Tuning a minibinder against a DUF5615 domain-containing protein

The starting design is a 73-residue minibinder that lays its helices and loops against a DUF5615 domain-containing protein from a Poribacteria bacterium. All structures and outcomes here are computed, with nothing measured in a lab.

Target sequence: MNKYQIRFLLDENTSHVIRDGLKRRQPEVEVRVIGSEGVPPISTKDEEILKFLEREGYILVSSNRSTMPIHLQAHLKKGRHIPGILLLRPRVSYQQIIDTLELICLASVPEDFRDQITYIPY

Starting design: QRFRRRAEERFEEFEEFEDFLRMRRLRRRIRPRFRFFEELTELLGFKTFEELERASPEELERRFRRAKRRLRQ

Backbone model:
Amino acid sequence: MNKYQIRFLLDENTSHVIRDGLKRRQPEVEVRVIGSEGVPPISTKDEEILKFLEREGYILVSSNRSTMPIHLQAHLKKGRHIPGILLLRPRVSYQQIIDTLELICLASVPEDFRDQITYIPY
Amino acid sequence: QRFRRRAEERFEEFEEFEDFLRMRRLRRRIRPRFRFFEELTELLGFKTFEELERASPEELERRFRRAKRRLRQ
Repeated sequence: MNKYQIRFLLDENTSHVIRDGLKRRQPEVEVRVIGSEGVPPISTKDEEILKFLEREGYILVSSNRSTMPIHLQAHLKKGRHIPGILLLRPRVSYQQIIDTLELICLASVPEDFRDQITYIPY
Repeated sequence: QRFRRRAEERFEEFEEFEDFLRMRRLRRRIRPRFRFFEELTELLGFKTFEELERASPEELERRFRRAKRRLRQ
């Protein structure tokens, strides 16, 4: 039984190709999409998404480069935490994103992403 | 309290050397700065991460198998 398991939450604008590609390479990884059953619905405010990440232990994968940094800063200032946020760089291939997420699954620990924004691919 | 135990657990998940070697190939292409790689250097007995990155597949496999044996005890 795997003691450390990364759990990804993808925003609704992230292609299902990324989810499916990652699941083929890492079948045991949990990948959820905003708007699916049991996760925040589409149009959930950033502040509430951050609370969900903290409560349920998800790393967010998102293209929301404009407002998410500001909301994370406010969340942290209140003494709250998150497992992490991965922000997608513009103009990157699905393959590069999937490769990066696979390596994260294989070779990261929670401290690599806690309470910070990481832009991917590297 | 450090992330050493988590890195050991992550390393244990590589059941086969070929999957471990694939991970190193991905790392060479993507070049993230994960704390796992710092701990992996020590786990495999390399002096520096650069030494780990340059190691031949044969040397890497010897160190992989030695670390696996050590952690099983």

The binder's second helix runs along the target helix spanning Asp99 to Ala107. The following binder loop and the start of its third helix reach toward target Ala107, Asp112 and Tyr122, while its first helix meets the target's N-terminus and the stretch from Cys105 to Glu111. Each variant is compared with the parent sequence, meaning the best design up to that point.

Problem: In what direction, if any, would p.Met23Leu move predicted binding?

Solution: Sharply downward. Met23, on the binder's second helix, rests against target Leu103, Leu106 and Ala107, and the leucine variant cannot be placed reliably. Leucine is also hydrophobic, so the patch may need methionine's longer, more flexible chain.

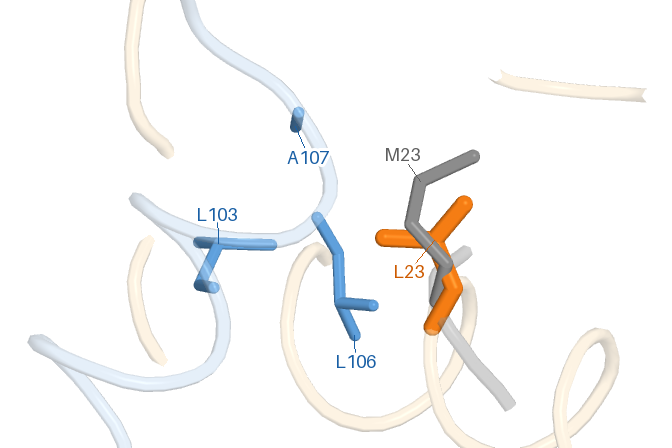
Binder p.Met23Leu, with the old side chain gray, the new one orange, and target Leu103, Leu106 and Ala107 blue. Throughout, dashed lines are the polar contacts of just the one model drawn; the discussion ignores those that don't recur across predictions.

Problem: Is p.Phe37Ala bad news for modelled binding?

Solution: Yes, it suffers badly. Phe37, on the binder's third helix, covers target Ala107, and with alanine there the docking becomes uncertain. A methyl group probably cannot fill the space the ring occupies beside so small a target residue.

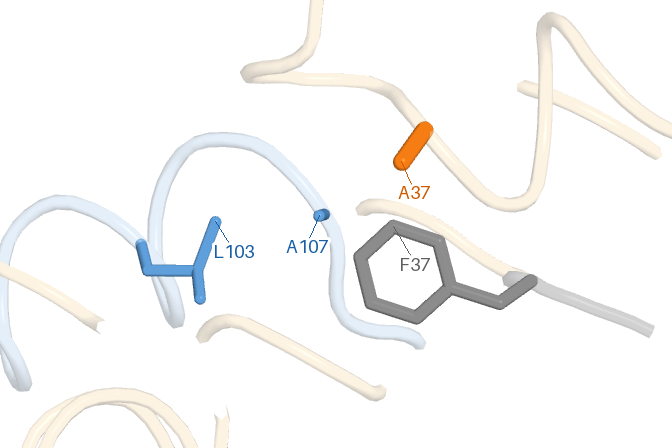
Binder p.Phe37Ala, overlaid on the parent pose, with target Leu103 and Ala107.

Problem: Is p.Arg10Ala expected to make a better or a worse binder?

Solution: A much worse one. Arg10, on the binder's first helix, contacts target Tyr4, Leu106 and Ala107 and hydrogen-bonds to the backbone of Cys105 and Ser108. Alanine's side chain has neither the reach nor the donors, which may explain why no dependable complex emerges.

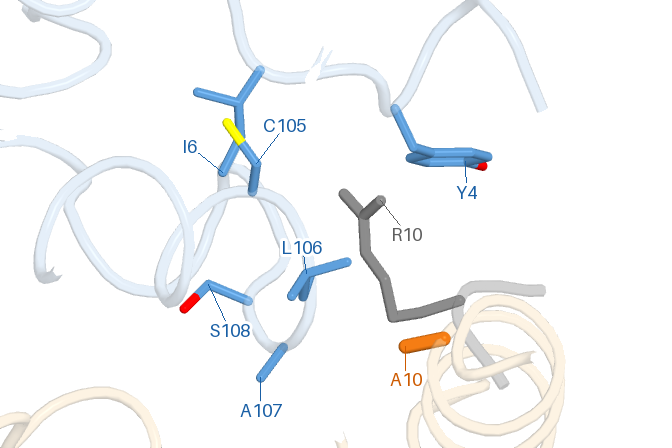
Binder p.Arg10Ala near target Tyr4, Cys105, Leu106, Ala107 and Ser108.

Problem: Is predicted binding preserved in the p.Arg27Leu variant?

Solution: No, it is reduced. Either side chain at this second-helix position only grazes target Leu103. Elsewhere, binder Phe37 gains contact with Leu103, but binder Arg6 loses its salt bridge to target Glu111, and binder Met23 and Phe34 lose touch with target Ala107 and Ser108, respectively. The cost may come from an indirect shift in fit.

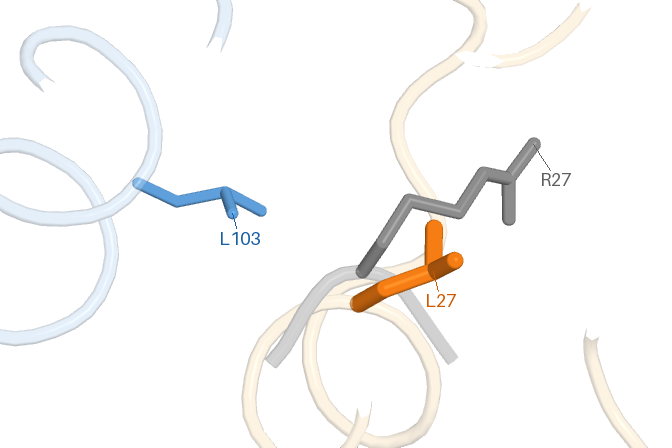
Binder p.Arg27Leu beside target Leu103.

Problem: Is the computed effect of p.Phe34Asp on affinity positive, negative or null?

Solution: Strongly negative. From the binder loop after the second helix, Phe34 nestles among target Leu103, Ile104, Ala107, Ser108, Asp112, Phe113 and Tyr122. The aspartate variant has no trustworthy placement, plausibly because a small, charged group suits neither a largely hydrophobic pocket nor the neighbouring Asp112.

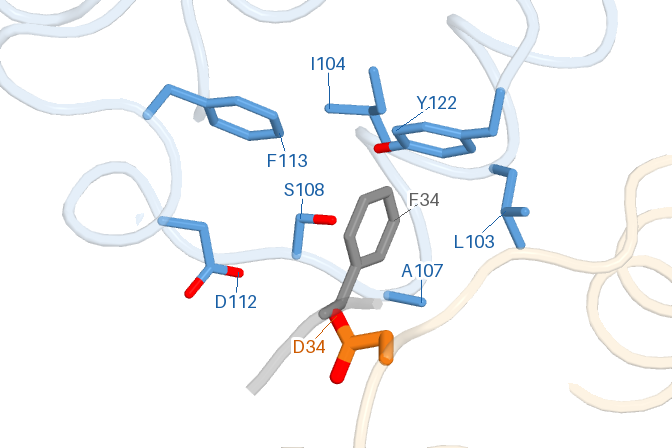
Binder p.Phe34Asp among target Leu103, Ile104, Asp112, Phe113 and Tyr122.

Problem: Which way, if any, does p.Arg35Tyr move modelled binding?

Solution: Upward. Arg35, at the start of the binder's third helix, makes a backbone hydrogen bond to target Asp112. Tyrosine keeps that bond and also lies against target Val109, Glu111 and Asp112. Although arginine might seem the natural partner for an acidic stretch, it forms no salt bridge here, and the ring's added contact probably accounts for the gain. This variant becomes the parent sequence.

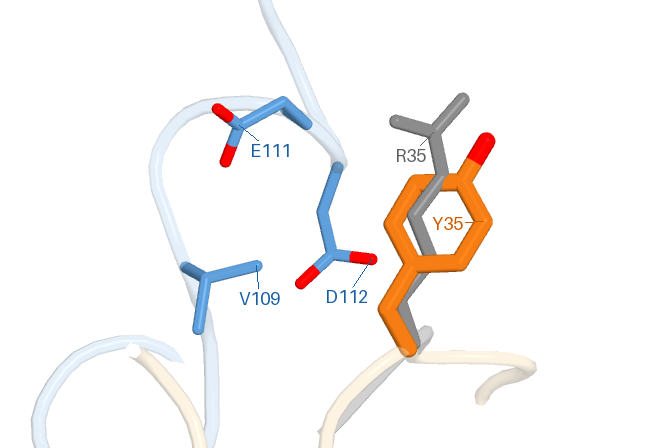
Binder p.Arg35Tyr with target Val109, Glu111 and Asp112.

Problem: Would you expect p.Met23Asp to turn this parent into a better or a worse binder?

Solution: A far worse one, by prediction. Binder Met23 sits on target Leu103, Leu106 and Ala107, and aspartate leaves the binding mode unresolved. Burying a charge there is probably costly, and the earlier leucine result suggests that shape matters too.

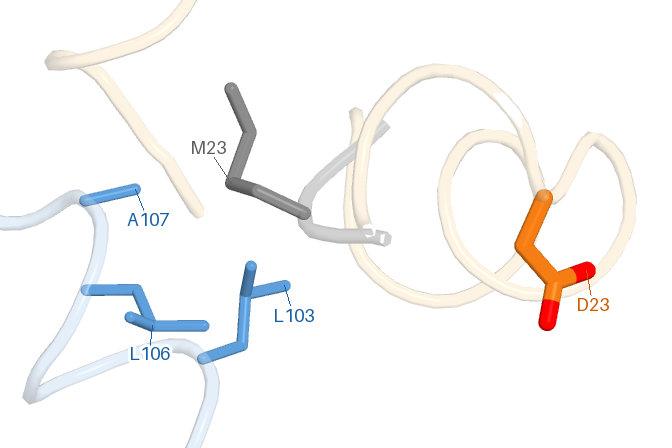
Binder p.Met23Asp, overlaid on the parent pose, with target Leu103, Leu106 and Ala107.

Problem: Is computed binding preserved with p.Glu13Leu?

Solution: No, it is greatly reduced. In the parent sequence, Glu13 on the binder's first helix touches target Lys3, whereas the variant finds no convincing position. An acidic group may suit the lysine's surroundings, but no salt bridge is seen, and this modest contact does not explain so large a loss.

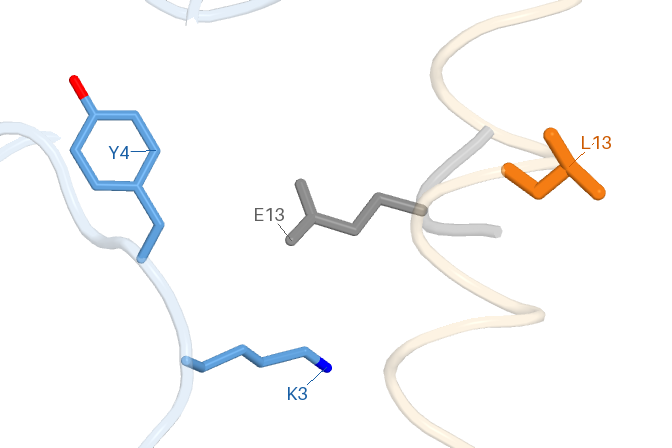
Binder p.Glu13Leu, overlaid on the parent pose, with target Lys3 and Tyr4.

Problem: Is the predicted effect of p.Leu26Asn on affinity positive, negative or null?

Solution: Heavily negative. Leu26, on the binder's second helix, fits against target Asp99, Glu102 and Leu103, and with asparagine the fit is in doubt. A polar amide is probably a poor partner for Leu103 and the carbon portions of the acidic side chains.

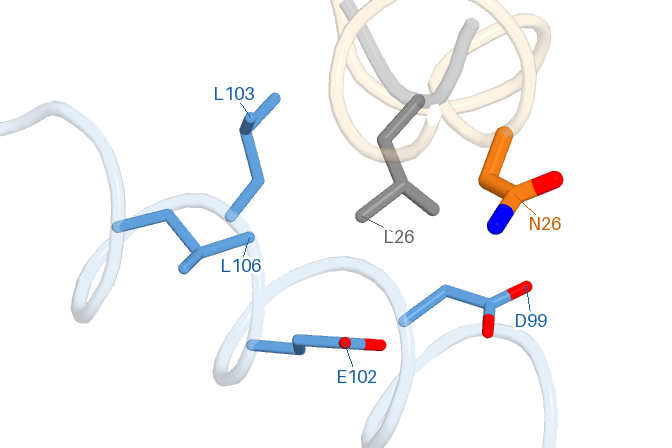
Binder p.Leu26Asn, overlaid on the parent pose, with target Asp99, Glu102 and Leu103.

Problem: In what direction, if any, would p.Phe34His shift computed binding?

Solution: Steeply downward. Histidine hydrogen-bonds to target Ser108 and Asp112 but gives up phenylalanine's broad contact with the pocket. Binder Arg6 gains a salt bridge to target Asp112, binder Glu9 meets target Tyr4, and binder Arg10 bonds to the backbone of target Leu106. Meanwhile, binder Phe3, Arg6 and Met23 part from target Glu111, Pro110 and Ala107, respectively. The new, mostly polar links apparently cannot make up for the lost hydrophobic burial.

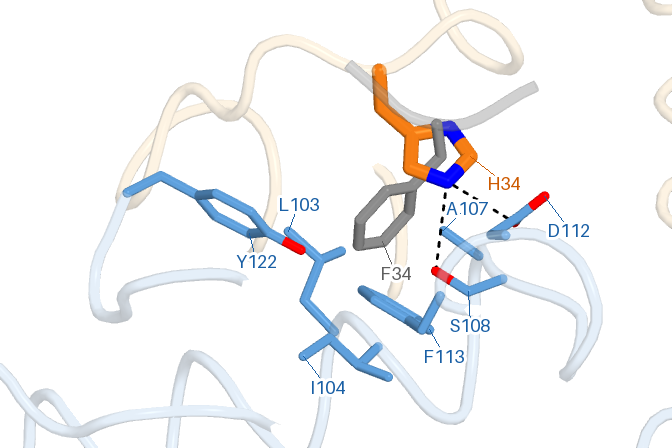
Binder p.Phe34His among target Leu103, Ser108, Asp112, Phe113 and Tyr122.

Problem: Frankly, is p.Arg10Gln bad news for predicted binding?

Solution: Yes, it suffers severely. Binder Arg10 leans on target Tyr4 and Leu106 and bonds to the backbone of Cys105 and Ser108, while the variant cannot be docked with confidence. Glutamine can donate hydrogen bonds yet fares badly, as alanine does, suggesting that arginine's length and charged tip matter.

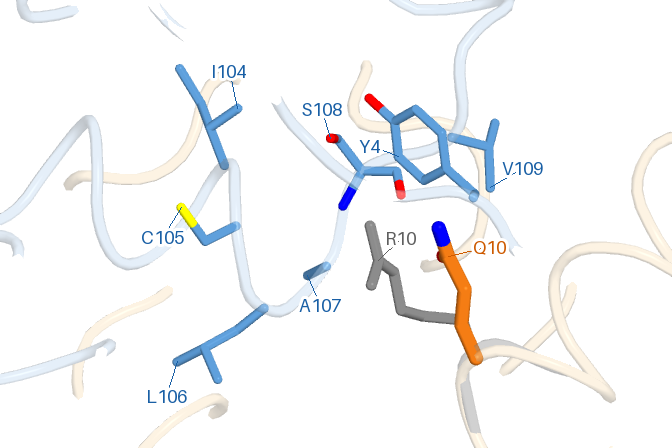
Binder p.Arg10Gln, overlaid on the parent pose, with target Tyr4, Cys105, Leu106 and Ser108.

Problem: Is p.Ile30Gln predicted to give a better or a worse binder?

Solution: A much worse binder. Ile30, late in the binder's second helix, contacts target Asp99, Leu103 and Tyr122. Glutamine yields no reliable arrangement, perhaps because the target's leucine and aromatic ring favor a compact, nonpolar neighbour.

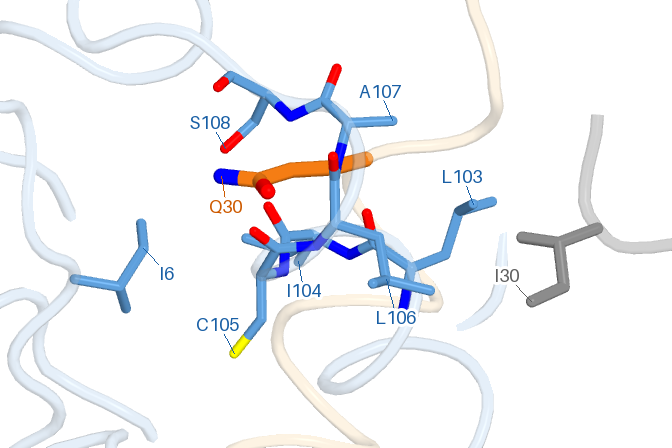
Binder p.Ile30Gln, overlaid on the parent pose, with target Ile6 and Leu103 through Ser108.

Problem: Does the p.Phe34Ile variant preserve modelled binding?

Solution: No, it falls a long way. Binder Phe34 spans the target pocket from Leu103 and Ile104 to Phe113 and Tyr122, and isoleucine leaves the complex ill-defined. Taken with aspartate and histidine, this suggests that the pocket needs a large, flat ring as well as hydrophobicity.

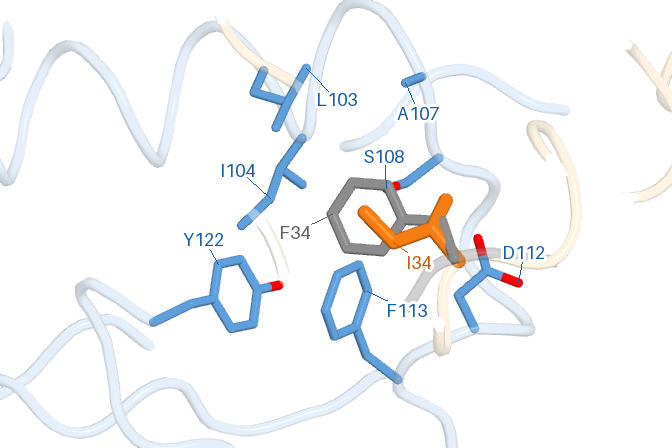
Binder p.Phe34Ile among target Leu103, Ile104, Ala107, Phe113 and Tyr122.

Problem: Is the expected effect of p.Arg27Ile on affinity positive, negative or null?

Solution: Negative. Isoleucine settles against target Leu103, which arginine only brushes, but binder Arg6 loses contact with target Val109 and Pro110. As with leucine at this position, a local hydrophobic gain seems to be outweighed by a poorer fit elsewhere.

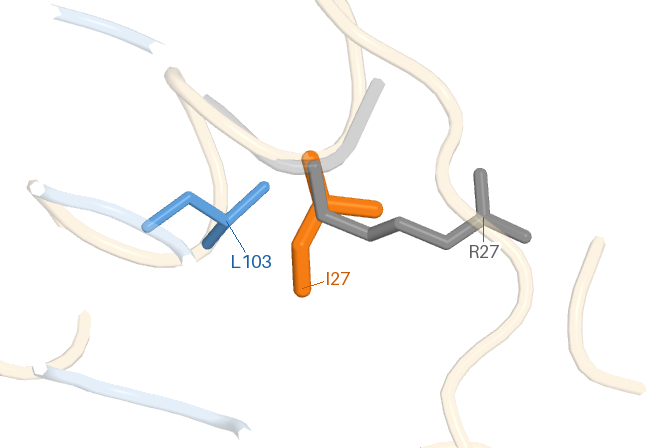
Binder p.Arg27Ile beside target Leu103.

Problem: Which way, if any, would p.Leu26Arg move predicted binding?

Solution: Far downward. Binder Leu26 lies against target Asp99, Glu102 and Leu103. Arginine could in principle pair with the acids, yet the variant has no credible docking. Since asparagine also fares badly, the site appears to reward a snug nonpolar side chain despite its acidic rim.

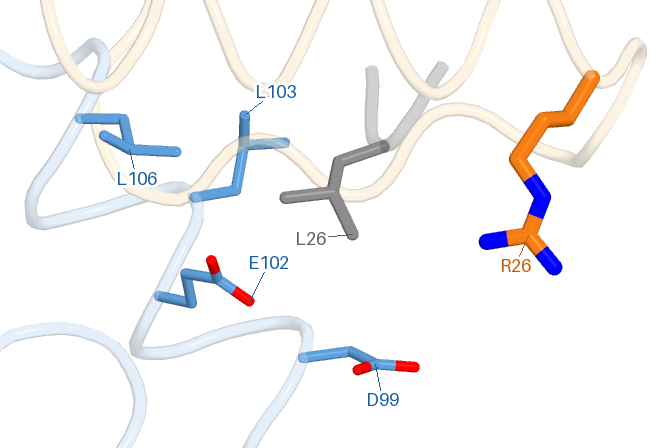
Binder p.Leu26Arg, overlaid on the parent pose, with target Asp99, Glu102 and Leu103.

Problem: Is p.Arg22His bad news for computed binding?

Solution: No, good news: predicted binding rises. Arg22, on the binder's second helix, forms a salt bridge with target Glu102 but also sits near the positive charge of target Arg25. Histidine, smaller and mostly neutral, rests against Glu102 and hydrogen-bonds to it. Easing the repulsion while keeping that partner probably outweighs the lost salt bridge. The mutation joins p.Arg35Tyr in the parent sequence.

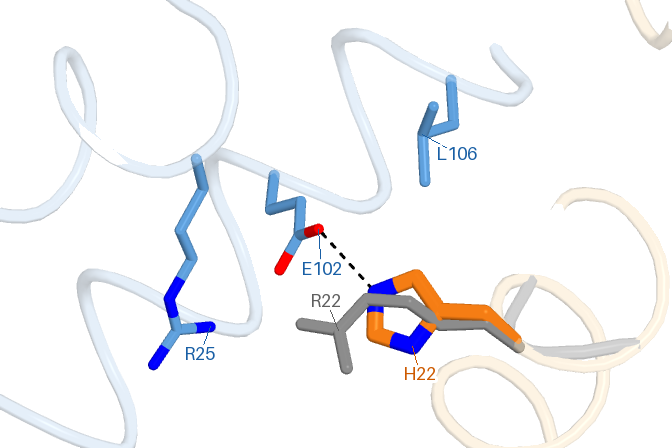
Binder p.Arg22His with target Arg25, Glu102 and Leu106.

Problem: Would you expect p.Leu43Ile to make a better or a worse binder?

Solution: Neither, as predicted binding stays comparable. At this position in the binder's third helix, neither residue keeps a consistent contact with the target, so the conservative swap probably leaves the interface alone. The parent sequence retains Leu43.

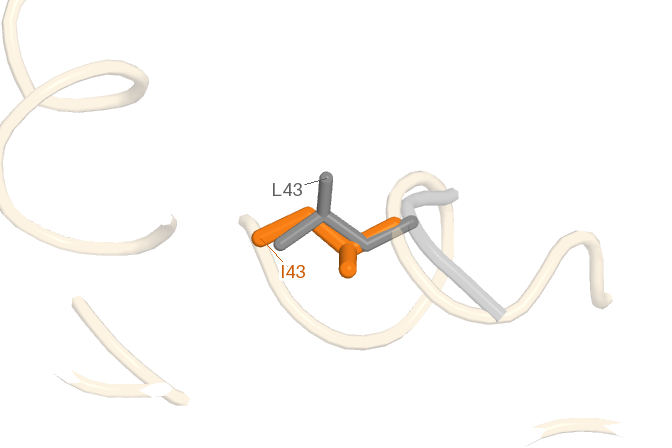
Binder p.Leu43Ile, with no target residue close enough to draw.

The best design combines p.Arg22His + p.Arg35Tyr. Its interface is modelled with confidence, and it is predicted to bind far better than the starting design.

Final sequence: QRFRRRAEERFEEFEEFEDFLHMRRLRRRIRPRFYFFEELTELLGFKTFEELERASPEELERRFRRAKRRLRQ

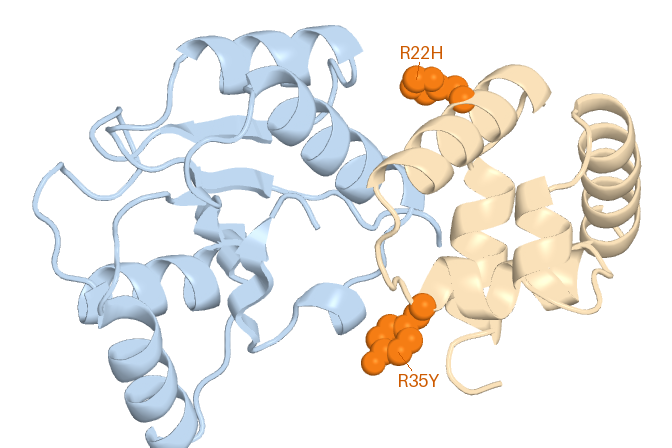
The whole final complex, with the target pale blue, the binder pale orange, and binder His22 and Tyr35 as orange spheres.

The predictions favor a binder that covers the target's hydrophobic patch around Leu103, Leu106 and Ala107 with closely fitting side chains. On the binder, that means flexible Met23, aliphatic Leu26 and Ile30, aromatic Phe37, and the ring of Phe34 in the pocket beside target Phe113 and Tyr122. Around this core, they favor binder Arg10 reaching the target backbone, binder Tyr35 against target Val109, Glu111 and Asp112, and a mostly neutral hydrogen-bonding group at binder position 22 facing target Glu102. Binder Glu13 and Arg27 are also preferred over the hydrophobic replacements tried, for less clear reasons.

The predictions disfavor polar or charged groups in the core, shortening binder Arg10 or Phe37, and placing a positive charge beside target Arg25. Even staying hydrophobic is no safeguard at binder positions 23 and 34, where this target appears to want the shapes of methionine and phenylalanine.